User: How can an antibody grip a site where aromatic side chains lie among both acidic and basic ones? The target is an ASCH domain-containing protein.

Target sequence: MIHELKLQPAPFNAITAGTKGIECRLYDEKRQQIQLGDTLIFKRNPELEQTISAEVIGLLRYPTFSALFADFSPQMFGGESVEALEKLIYSFYSKEDEAKFGVLGIRIRLVD

Starting antibody Fv: VH: QVQLVQSGAEVKKPGASVKVSCKASGYSVEDAPINWVRQAPGQGLEWMGWINAAKGLTDYAQKVQGRVTMTADTSTSTAYMDLRSLRSDDTAVYYCARKIGPGSGGGMAVWGQGTTVTVSS VL: DIVMTQTPLSLSVTPGQPASISCKSSQSPLEIFGFKFFYWYLQKPGQPPQLLIYEISNRFSGVPDRFSGSGSGTDFTLKISRVEAEDVGIYYCMQKYGTTFTFGQGTKVEIK

Co-folded model of the target and the binder:
């Protein structure tokens, strides 16, 4: 199955450079459809003209984003530090979101 | 029923400080970020900052950076916005707001009634 | 800094006629973790703002279906198919970019 995702330039460039290897999301109904071997197509905001294809090679279930970030280097998520990642994430995501759905880390491998 | 109830109107002199409270009922103040938004008389809405009480994180609008502190008391389920070194152009209605429920891209769906702060010499 | 420009700034409408409000952003709304951070609010006279539309086009609970949102890139539109007396107030677009939020300057809608 193919899933399309839009990324800002910085995380997009980190995937291209091979330093970002994990995309993270709430494990909501849409993300529960992602399976190993699926294709993610990343599109670079704002023009959406540049794309990267990646294969889903791992699905990591965590209770919170903080727990996920603790197990990997921040560069794996395209971030400079855990502090910066958490500030971005928790400016929007709530304790209620994490309690209801949990978190999914999607390990990816670039497909040329 | 989910509500955000704010403290009453305040009149201040330039150079003073004001601390506006926002009590959450039906929800805990740590269940989601609390945003603060102000509106000067006859003007539009201006976002001031947010606090995520559960994670101890804040961010502030550049215009008020250095003069504002947002805190929360989880035992009373109350958020606070403390604005210091008040100027006449800080005269506004101050609102607290948050998203409702988990699992949506929801915006600020629950709003306090507003707190009028008047800064006059 | 992000600038959100609404047009028109004021709109007089005969009851039952359509209305359309444009919002142009200096920066494409952030799409992080599958969420589009673009919203519409209505502030009726003497009231706090109320959420109308989230994620560009989704009506908030209790919002009548005569309200519809659309747009992409930097250009967004709120339409009211038939304006009613209760629709009077000031309409604001809003977006989140990074950890911060920005409102448009507002569009006053009144009945003539």
């Amino acid at each position: 199955m193919i899933h399309e995702l839009k990324l800002q330039p910085a995380p997009f460039n980190a995937i291209t450079a091979g330093t970002k290897g994990i995309e993270c999301r709430l494990y909501d109904e849409k993300r529960q459809q992602i399976q190993l071997g699926d294709t993610l197509i990343f599109k670079r905001n704002p023009e959406l003209e540049q794309t990267i294809s990646a294969e889903v090679i791992g699905l990591l279930r965590y209770p919170t984003f903080s727990a996920l970030f603790a197990d990997f280097s921040p560069q794996m998520f395209g971030g400079e530090s855990v502090e910066a990642l958490e500030k971005l994430i928790y400016s929007f995501y709530s304790k209620e979101d994490e309690a209801k759905f949990g978190v999914l880390g999607i390990r990816i491998r670039l497909v040329d | 029923q989910v509500q955000l109830v704010q403290s009453g109107a305040e009149v201040k002199k330039p150079g003073a400080s004001v601390k506006v409270s926002c009590k959450a009922s039906g929800y805990s103040v740590e269940d989601a970020p609390i945003n603060w938004v102000r509106q000067a008389p006859g003007q539009g809405l201006e976002w001031m900052g947010w606090i995520n009480a559960a994670k101890g994180l804040t961010d502030y609008a550049q215009k008020v950076q250095g003069r504002v502190t947002m805190t929360a008391d989880t035992s009373t389920s109350t958020a606070y916005m403390d604005l210091r070194s008040l100027r006449s152009d800080d005269t506004a209605v101050y609102y607290c707001a948050r998203k409702i429920g988990p699992g949506s891209g929801g915006g600020m769906a629950v709003w306090g009634q507003g707190t009028t702060v008047t800064v006059s010499s | 800094d992000i600038v959100m420009t609404q047009t028109p700034l004021s709109l007089s409408v005969t009851p039952g006629q359509p209305a359309s409000i444009s919002c142009k952003s200096s920066q494409s709304p952030l799409e992080i973790f599958g969420f589009k951070f673009f919203y519409w609010y209505l502030q009726k006279p003497g009231q706090p703002p109320q959420l109308l539309i989230y994620e560009i086009s989704n009506r908030f609970s209790g919002v009548p279906d005569r309200f519809s949102g659309s747009g992409s890139g930097t250009d967004f539109t709120l339409k009211i198919s038939r304006v009613e007396a209760e629709d009077v107030g000031i309409y604001y677009c809003m977006q989140k970019y990074g950890t911060t939020f920005t409102f448009g300057q507002g569009t006053k809608v009144e009945i003539k």

Expert: It has to cover nonpolar surface while finding partners for buried polar groups. All structures and outcomes here are computed, not measured, with each effect judged by comparing predicted interfaces. Antibody residues are marked VH or VL, unmarked residues are the target's, and numbering is sequential along each chain.

User: If VH K99F/VL K96V is the only difference from the start, does predicted binding stay the same?

Expert: No, it decreases. VH K99 originally forms a salt bridge with D97, and VL K96 hydrogen-bonds to S91. Nonpolar replacements can do neither, a plausible cause, though the mutant's pose is uncertain.

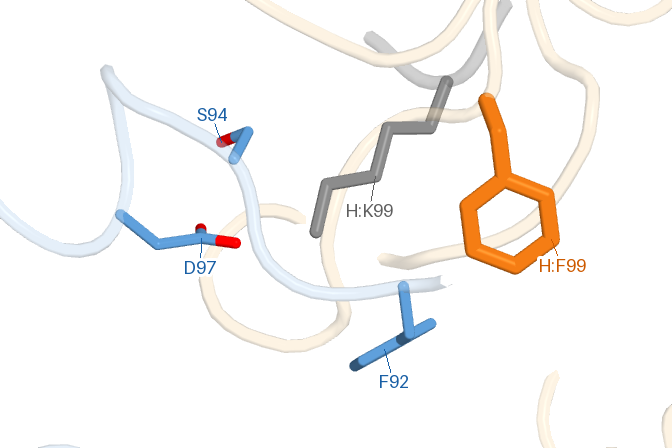
VH K99F laid onto the earlier pose near F92, S94 and D97, with the old side chain gray, the new orange and target residues blue. Only one of the repeated predictions is pictured each time, with dashes for its possible hydrogen bonds; some don't hold up in repeat predictions, and the text doesn't count them.

User: In the model, does VH G105I/VL T99N tighten or loosen the complex?

Expert: It loosens it greatly. In the start, VH G105 grazes F92, while VL T99 rests against K87, L88 and S91. Crowding is possible, but no reliable pose confirms it.

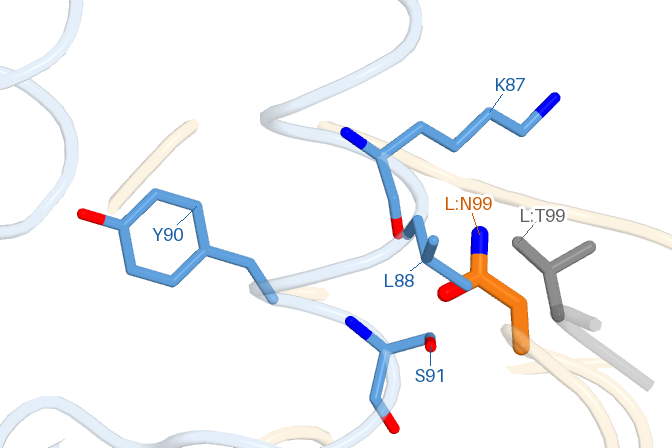
VL T99N overlaid on the earlier pose near K87, L88 and S91.

User: What is your estimate for VL I32F/VL K96T: stronger, weaker or preserved binding?

Expert: Much weaker, by this estimate. The swaps alter VL I32, which packs against L88, and VL K96, the partner of S91. The mutant cannot be placed confidently, so its contacts are unknown.

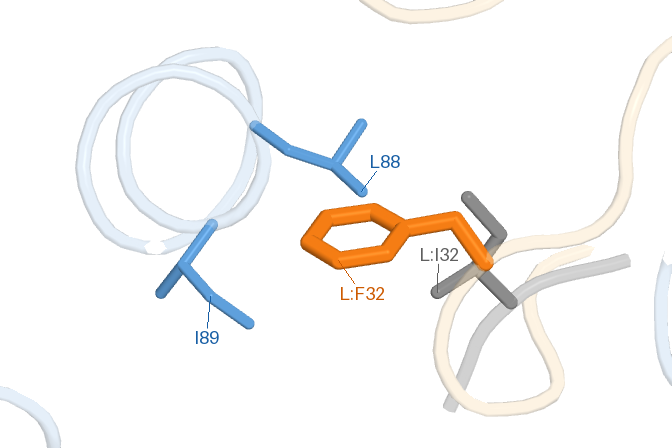
VL I32F overlaid on the earlier pose near L88 and I89.

User: With VH D31Y/VL G34D, is predicted binding unchanged?

Expert: No, it increases, making this the running best. VH D31 puts a negative charge beside E96, whereas tyrosine hydrogen-bonds to it. VL D34 forms salt bridges with K30 and R31, where glycine offers little. Better charge matching probably outweighs a lost VH R98 bridge to E96, though neither swap is isolated.

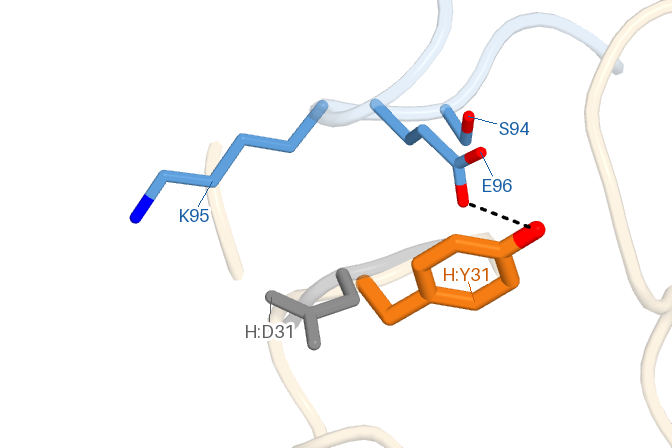
VH D31Y beside S94, K95 and E96.

User: Does VH N52S/VL D34S tighten or loosen the modelled complex?

Expert: It loosens it greatly. Serine cannot keep the VL D34 salt bridges and may be too short to replace the VH N52 hydrogen bond to the Y90 backbone. Without a dependable pose, this remains inference.

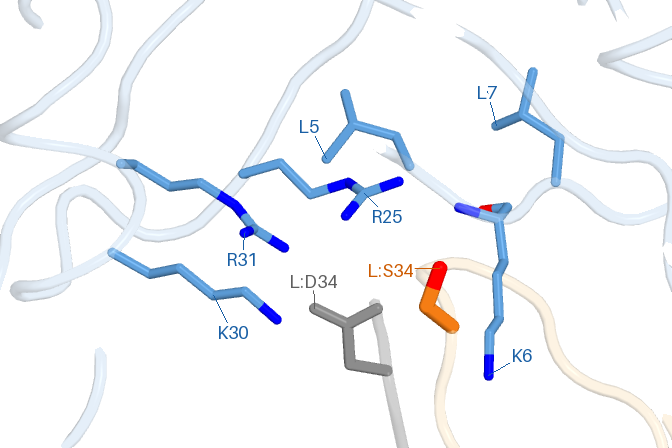
VL D34S overlaid on the earlier pose near R25, K30 and R31.

User: Do you expect VH P33I to strengthen, weaken or preserve binding?

Expert: It strengthens predicted binding and is kept. Proline only skims the target, while isoleucine packs against S91, F92, Y93 and S94, apparently filling the space better. VH E30 and VH Y31 also settle against K95.

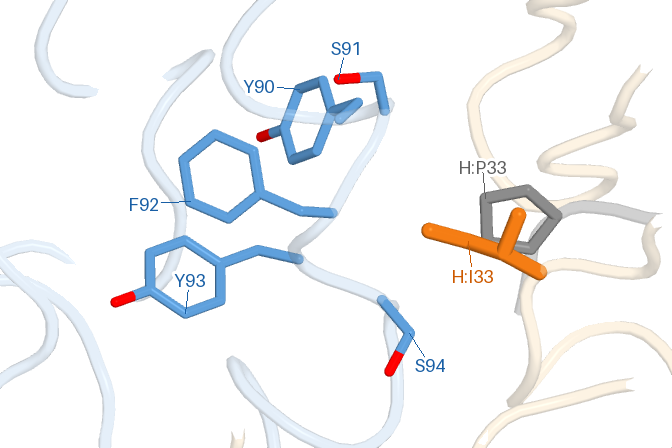
VH P33I beside S91, F92, Y93 and S94.

User: If the running best takes on VH Y31K/VH K55F, does predicted binding hold steady?

Expert: No, it falls sharply. VH K31 keeps a backbone hydrogen bond to S94 but loses tyrosine's contacts with K95 and E96. VH F55 touches Y90 and K95 but gives up the salt bridge to E98. Either loss could matter.

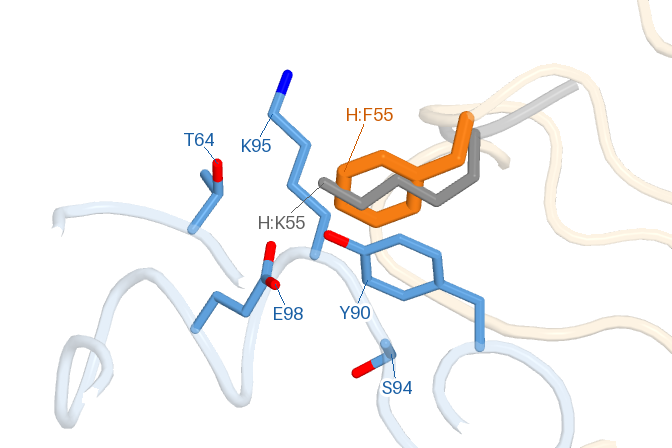
VH K55F beside Y90, K95 and E98.

User: Is the modelled complex tighter or looser with VH G106N/VL F37S?

Expert: Tighter, and both swaps carry forward. VH N106 reaches F92, where glycine has no stable contact, while VL S37 largely withdraws from it. VL D34 also gains a salt bridge to R25. The swaps may trade space around F92, but their separate effects are unknown.

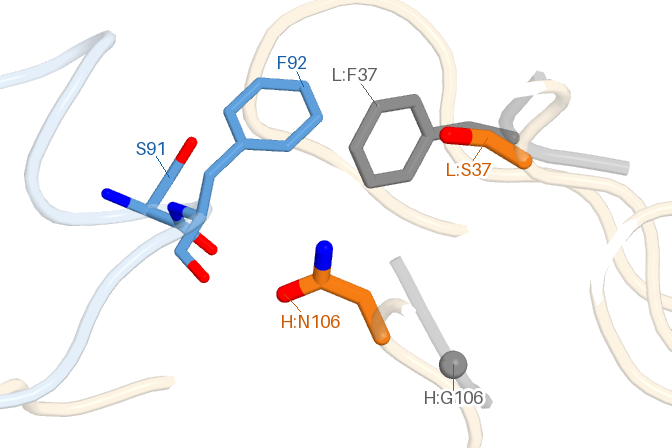
VH G106N/VL F37S beside S91 and F92.

User: What is your estimate of binding with VH K55H/VL G98L?

Expert: Stronger, by this estimate, so it becomes the running best. Histidine keeps lysine's packing against Y90 and hydrogen-bonds to E98, which lysine no longer engages in the preceding design. VL L98, like glycine, only brushes the target. The new bond may help, but neither swap is tested alone.

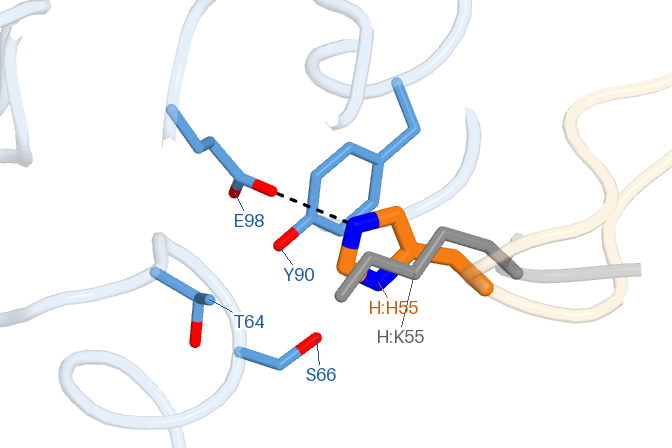
VH K55H beside Y90 and E98.

User: Does predicted binding remain the same with VH Y31L/VL S37D?

Expert: No, it drops steeply. Leucine loses tyrosine's hold on S94, K95 and E96, and neighbouring VH E30 exchanges its K95 salt bridge for a position near the like-charged E96. VL D37 still only grazes F92, though a charge near that ring may be costly.

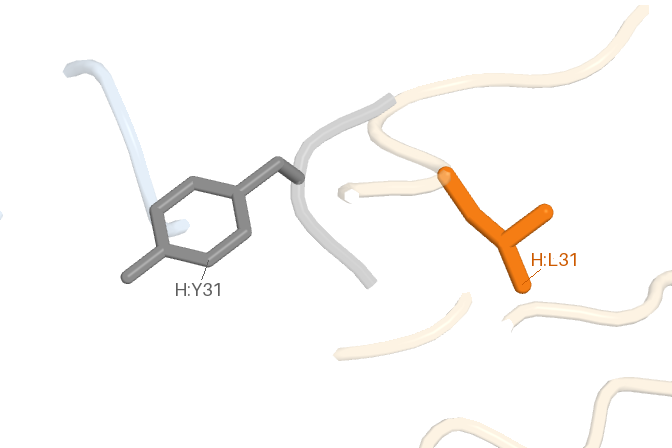
VH Y31L, with the old binder laid onto the new pose and no target residue close enough to draw.

User: In the model, does VH I33T/VL F35V tighten or loosen the complex?

Expert: It loosens it greatly. Threonine loses isoleucine's packing against Y93 and S94, and valine touches F92 but no longer Y93. VH N52 also loses its bonds to the Y90 and Y93 backbone. The smaller side chains probably leave Y93 poorly covered.

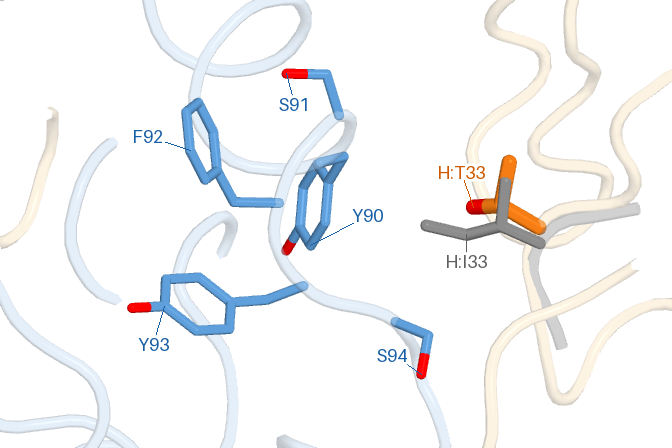
VH I33T beside Y90, Y93 and S94.

User: Would you estimate that VH Y31D/VH H55S strengthens, weakens or preserves binding?

Expert: Weakens, by this estimate. Aspartate retains the backbone hydrogen bonds but lacks the ring that lies against K95 and E96. Serine loses the bond to E98 and most contact with Y90. The side chains appear to supply something that backbone bonds cannot replace.

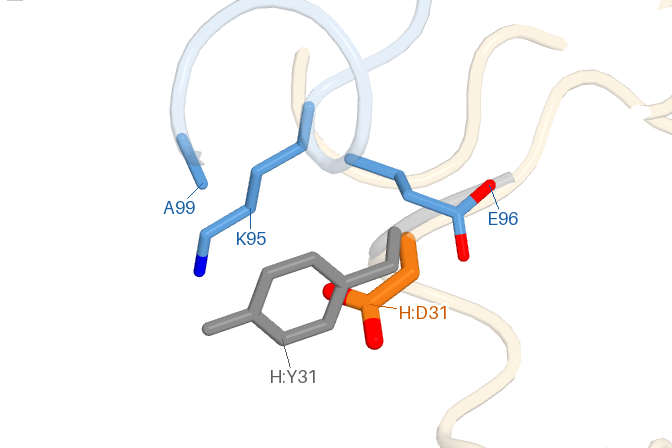
VH Y31D beside K95, E96 and A99.

User: With VH D59P/VH N106P as the only difference, is predicted binding the same?

Expert: No, it decreases greatly. The prolines still touch K87 and F92 respectively, but the VH D59 salt bridge to K87 disappears, as does a VL E31 backbone bond to Q8. Proline may also strain these loops, which the contacts cannot show.

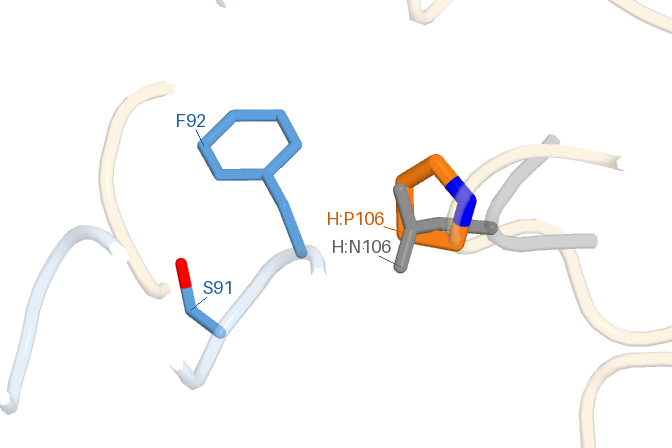
VH N106P beside S91 and F92.

User: Does VH Y31F/VL I32M tighten or loosen the complex?

Expert: Neither; the modelled complex is about as tight, and the running best stays. Phenylalanine reproduces tyrosine's contacts, suggesting that the hydroxyl is dispensable. Methionine keeps F92 and adds Q8 and L88, with no evident net benefit.

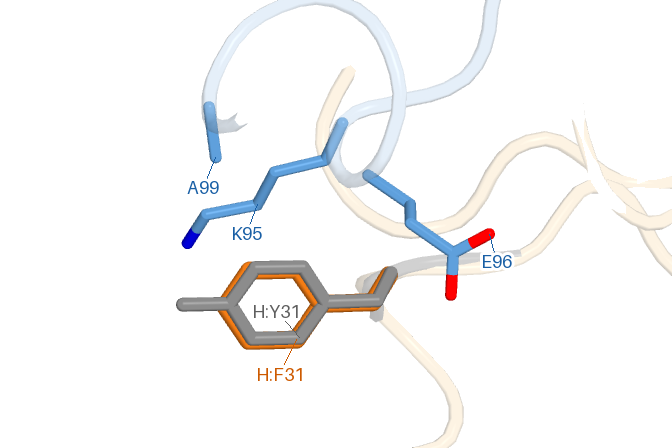
VH Y31F beside K95, E96 and A99.

User: What is your best estimate of binding with VH Y31W/VL E31T?

Expert: Weaker, by this estimate. Tryptophan keeps the packing against K95 and E96, reaches A99 and adds a hydrogen bond to E96, but loses the one to S94. VL T31 loses glutamate's salt bridge to K6 and backbone bond to Q8. The cost may lie there, so tryptophan cannot be judged separately.

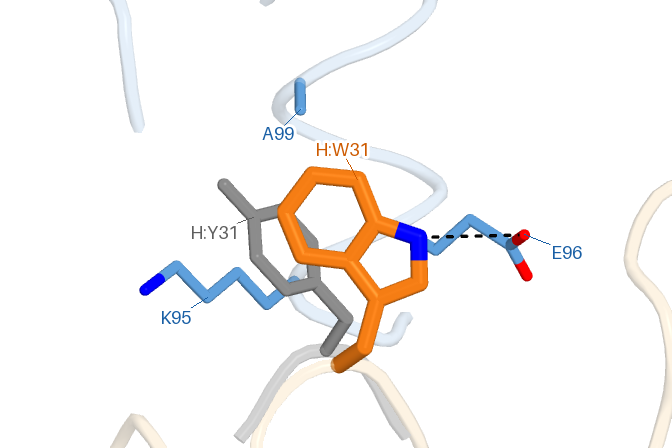
VH Y31W beside K95, E96 and A99.

User: Does VH I33N/VH K99R leave predicted binding unchanged?

Expert: No, it decreases. Asparagine trades packing against Y93 and S94 for a hydrogen bond to the Y90 backbone. Arginine keeps the D97 salt bridge but bonds to S94 instead of the F92 backbone. VH N52 loses its bonds to the target backbone and VH H55 its bond to E98, and the new contacts apparently do not compensate.

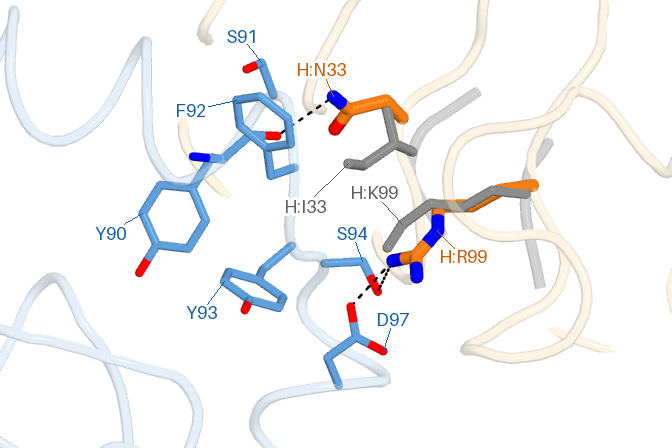
VH I33N/VH K99R beside Y90, F92, Y93, S94 and D97.

User: Which design ranks highest overall?

Expert: The one carrying VH D31Y/P33I/K55H/G106N and VL G34D/F37S/G98L. It is predicted to bind far better than the start, with a confidently modelled interface.

Final sequence: VH: QVQLVQSGAEVKKPGASVKVSCKASGYSVEYAIINWVRQAPGQGLEWMGWINAAHGLTDYAQKVQGRVTMTADTSTSTAYMDLRSLRSDDTAVYYCARKIGPGSGNGMAVWGQGTTVTVSS VL: DIVMTQTPLSLSVTPGQPASISCKSSQSPLEIFDFKSFYWYLQKPGQPPQLLIYEISNRFSGVPDRFSGSGSGTDFTLKISRVEAEDVGIYYCMQKYLTTFTFGQGTKVEIK

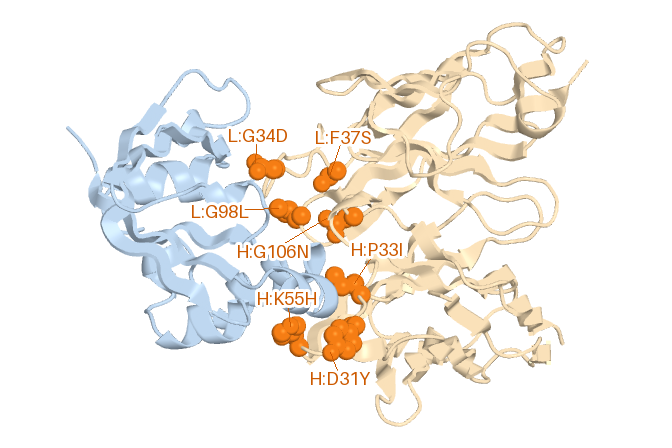
The whole final complex, target pale blue and binder pale orange, with side chains that differ from the start as orange spheres.

User: What does this target want from a binder?

Expert: The predictions favor nonpolar cover over F92 and Y93, supplied by VH I33, VL I32, VL F33 and VL F35, with VH N106 alongside. They favor tyrosine or phenylalanine at VH 31 against K95 and E96, and a VH 55 side chain, such as histidine, that meets both Y90 and E98. Hydrogen bonds run from VH N52 to the target backbone and from VL K96 to S91.

Around that core, they favor opposite charges: VL D34 for R25, K30 and R31, VL E31 for K6, VH D59 for K87, VH E30 for K95, VH R98 for E96 and VH K99 for D97.

Mutants that remove these partners, put a small polar residue at VH 33 or take the ring from VH 31 rank lower. Only VH P33I is tested alone, so the other preferences rest on paired swaps and modelled contacts.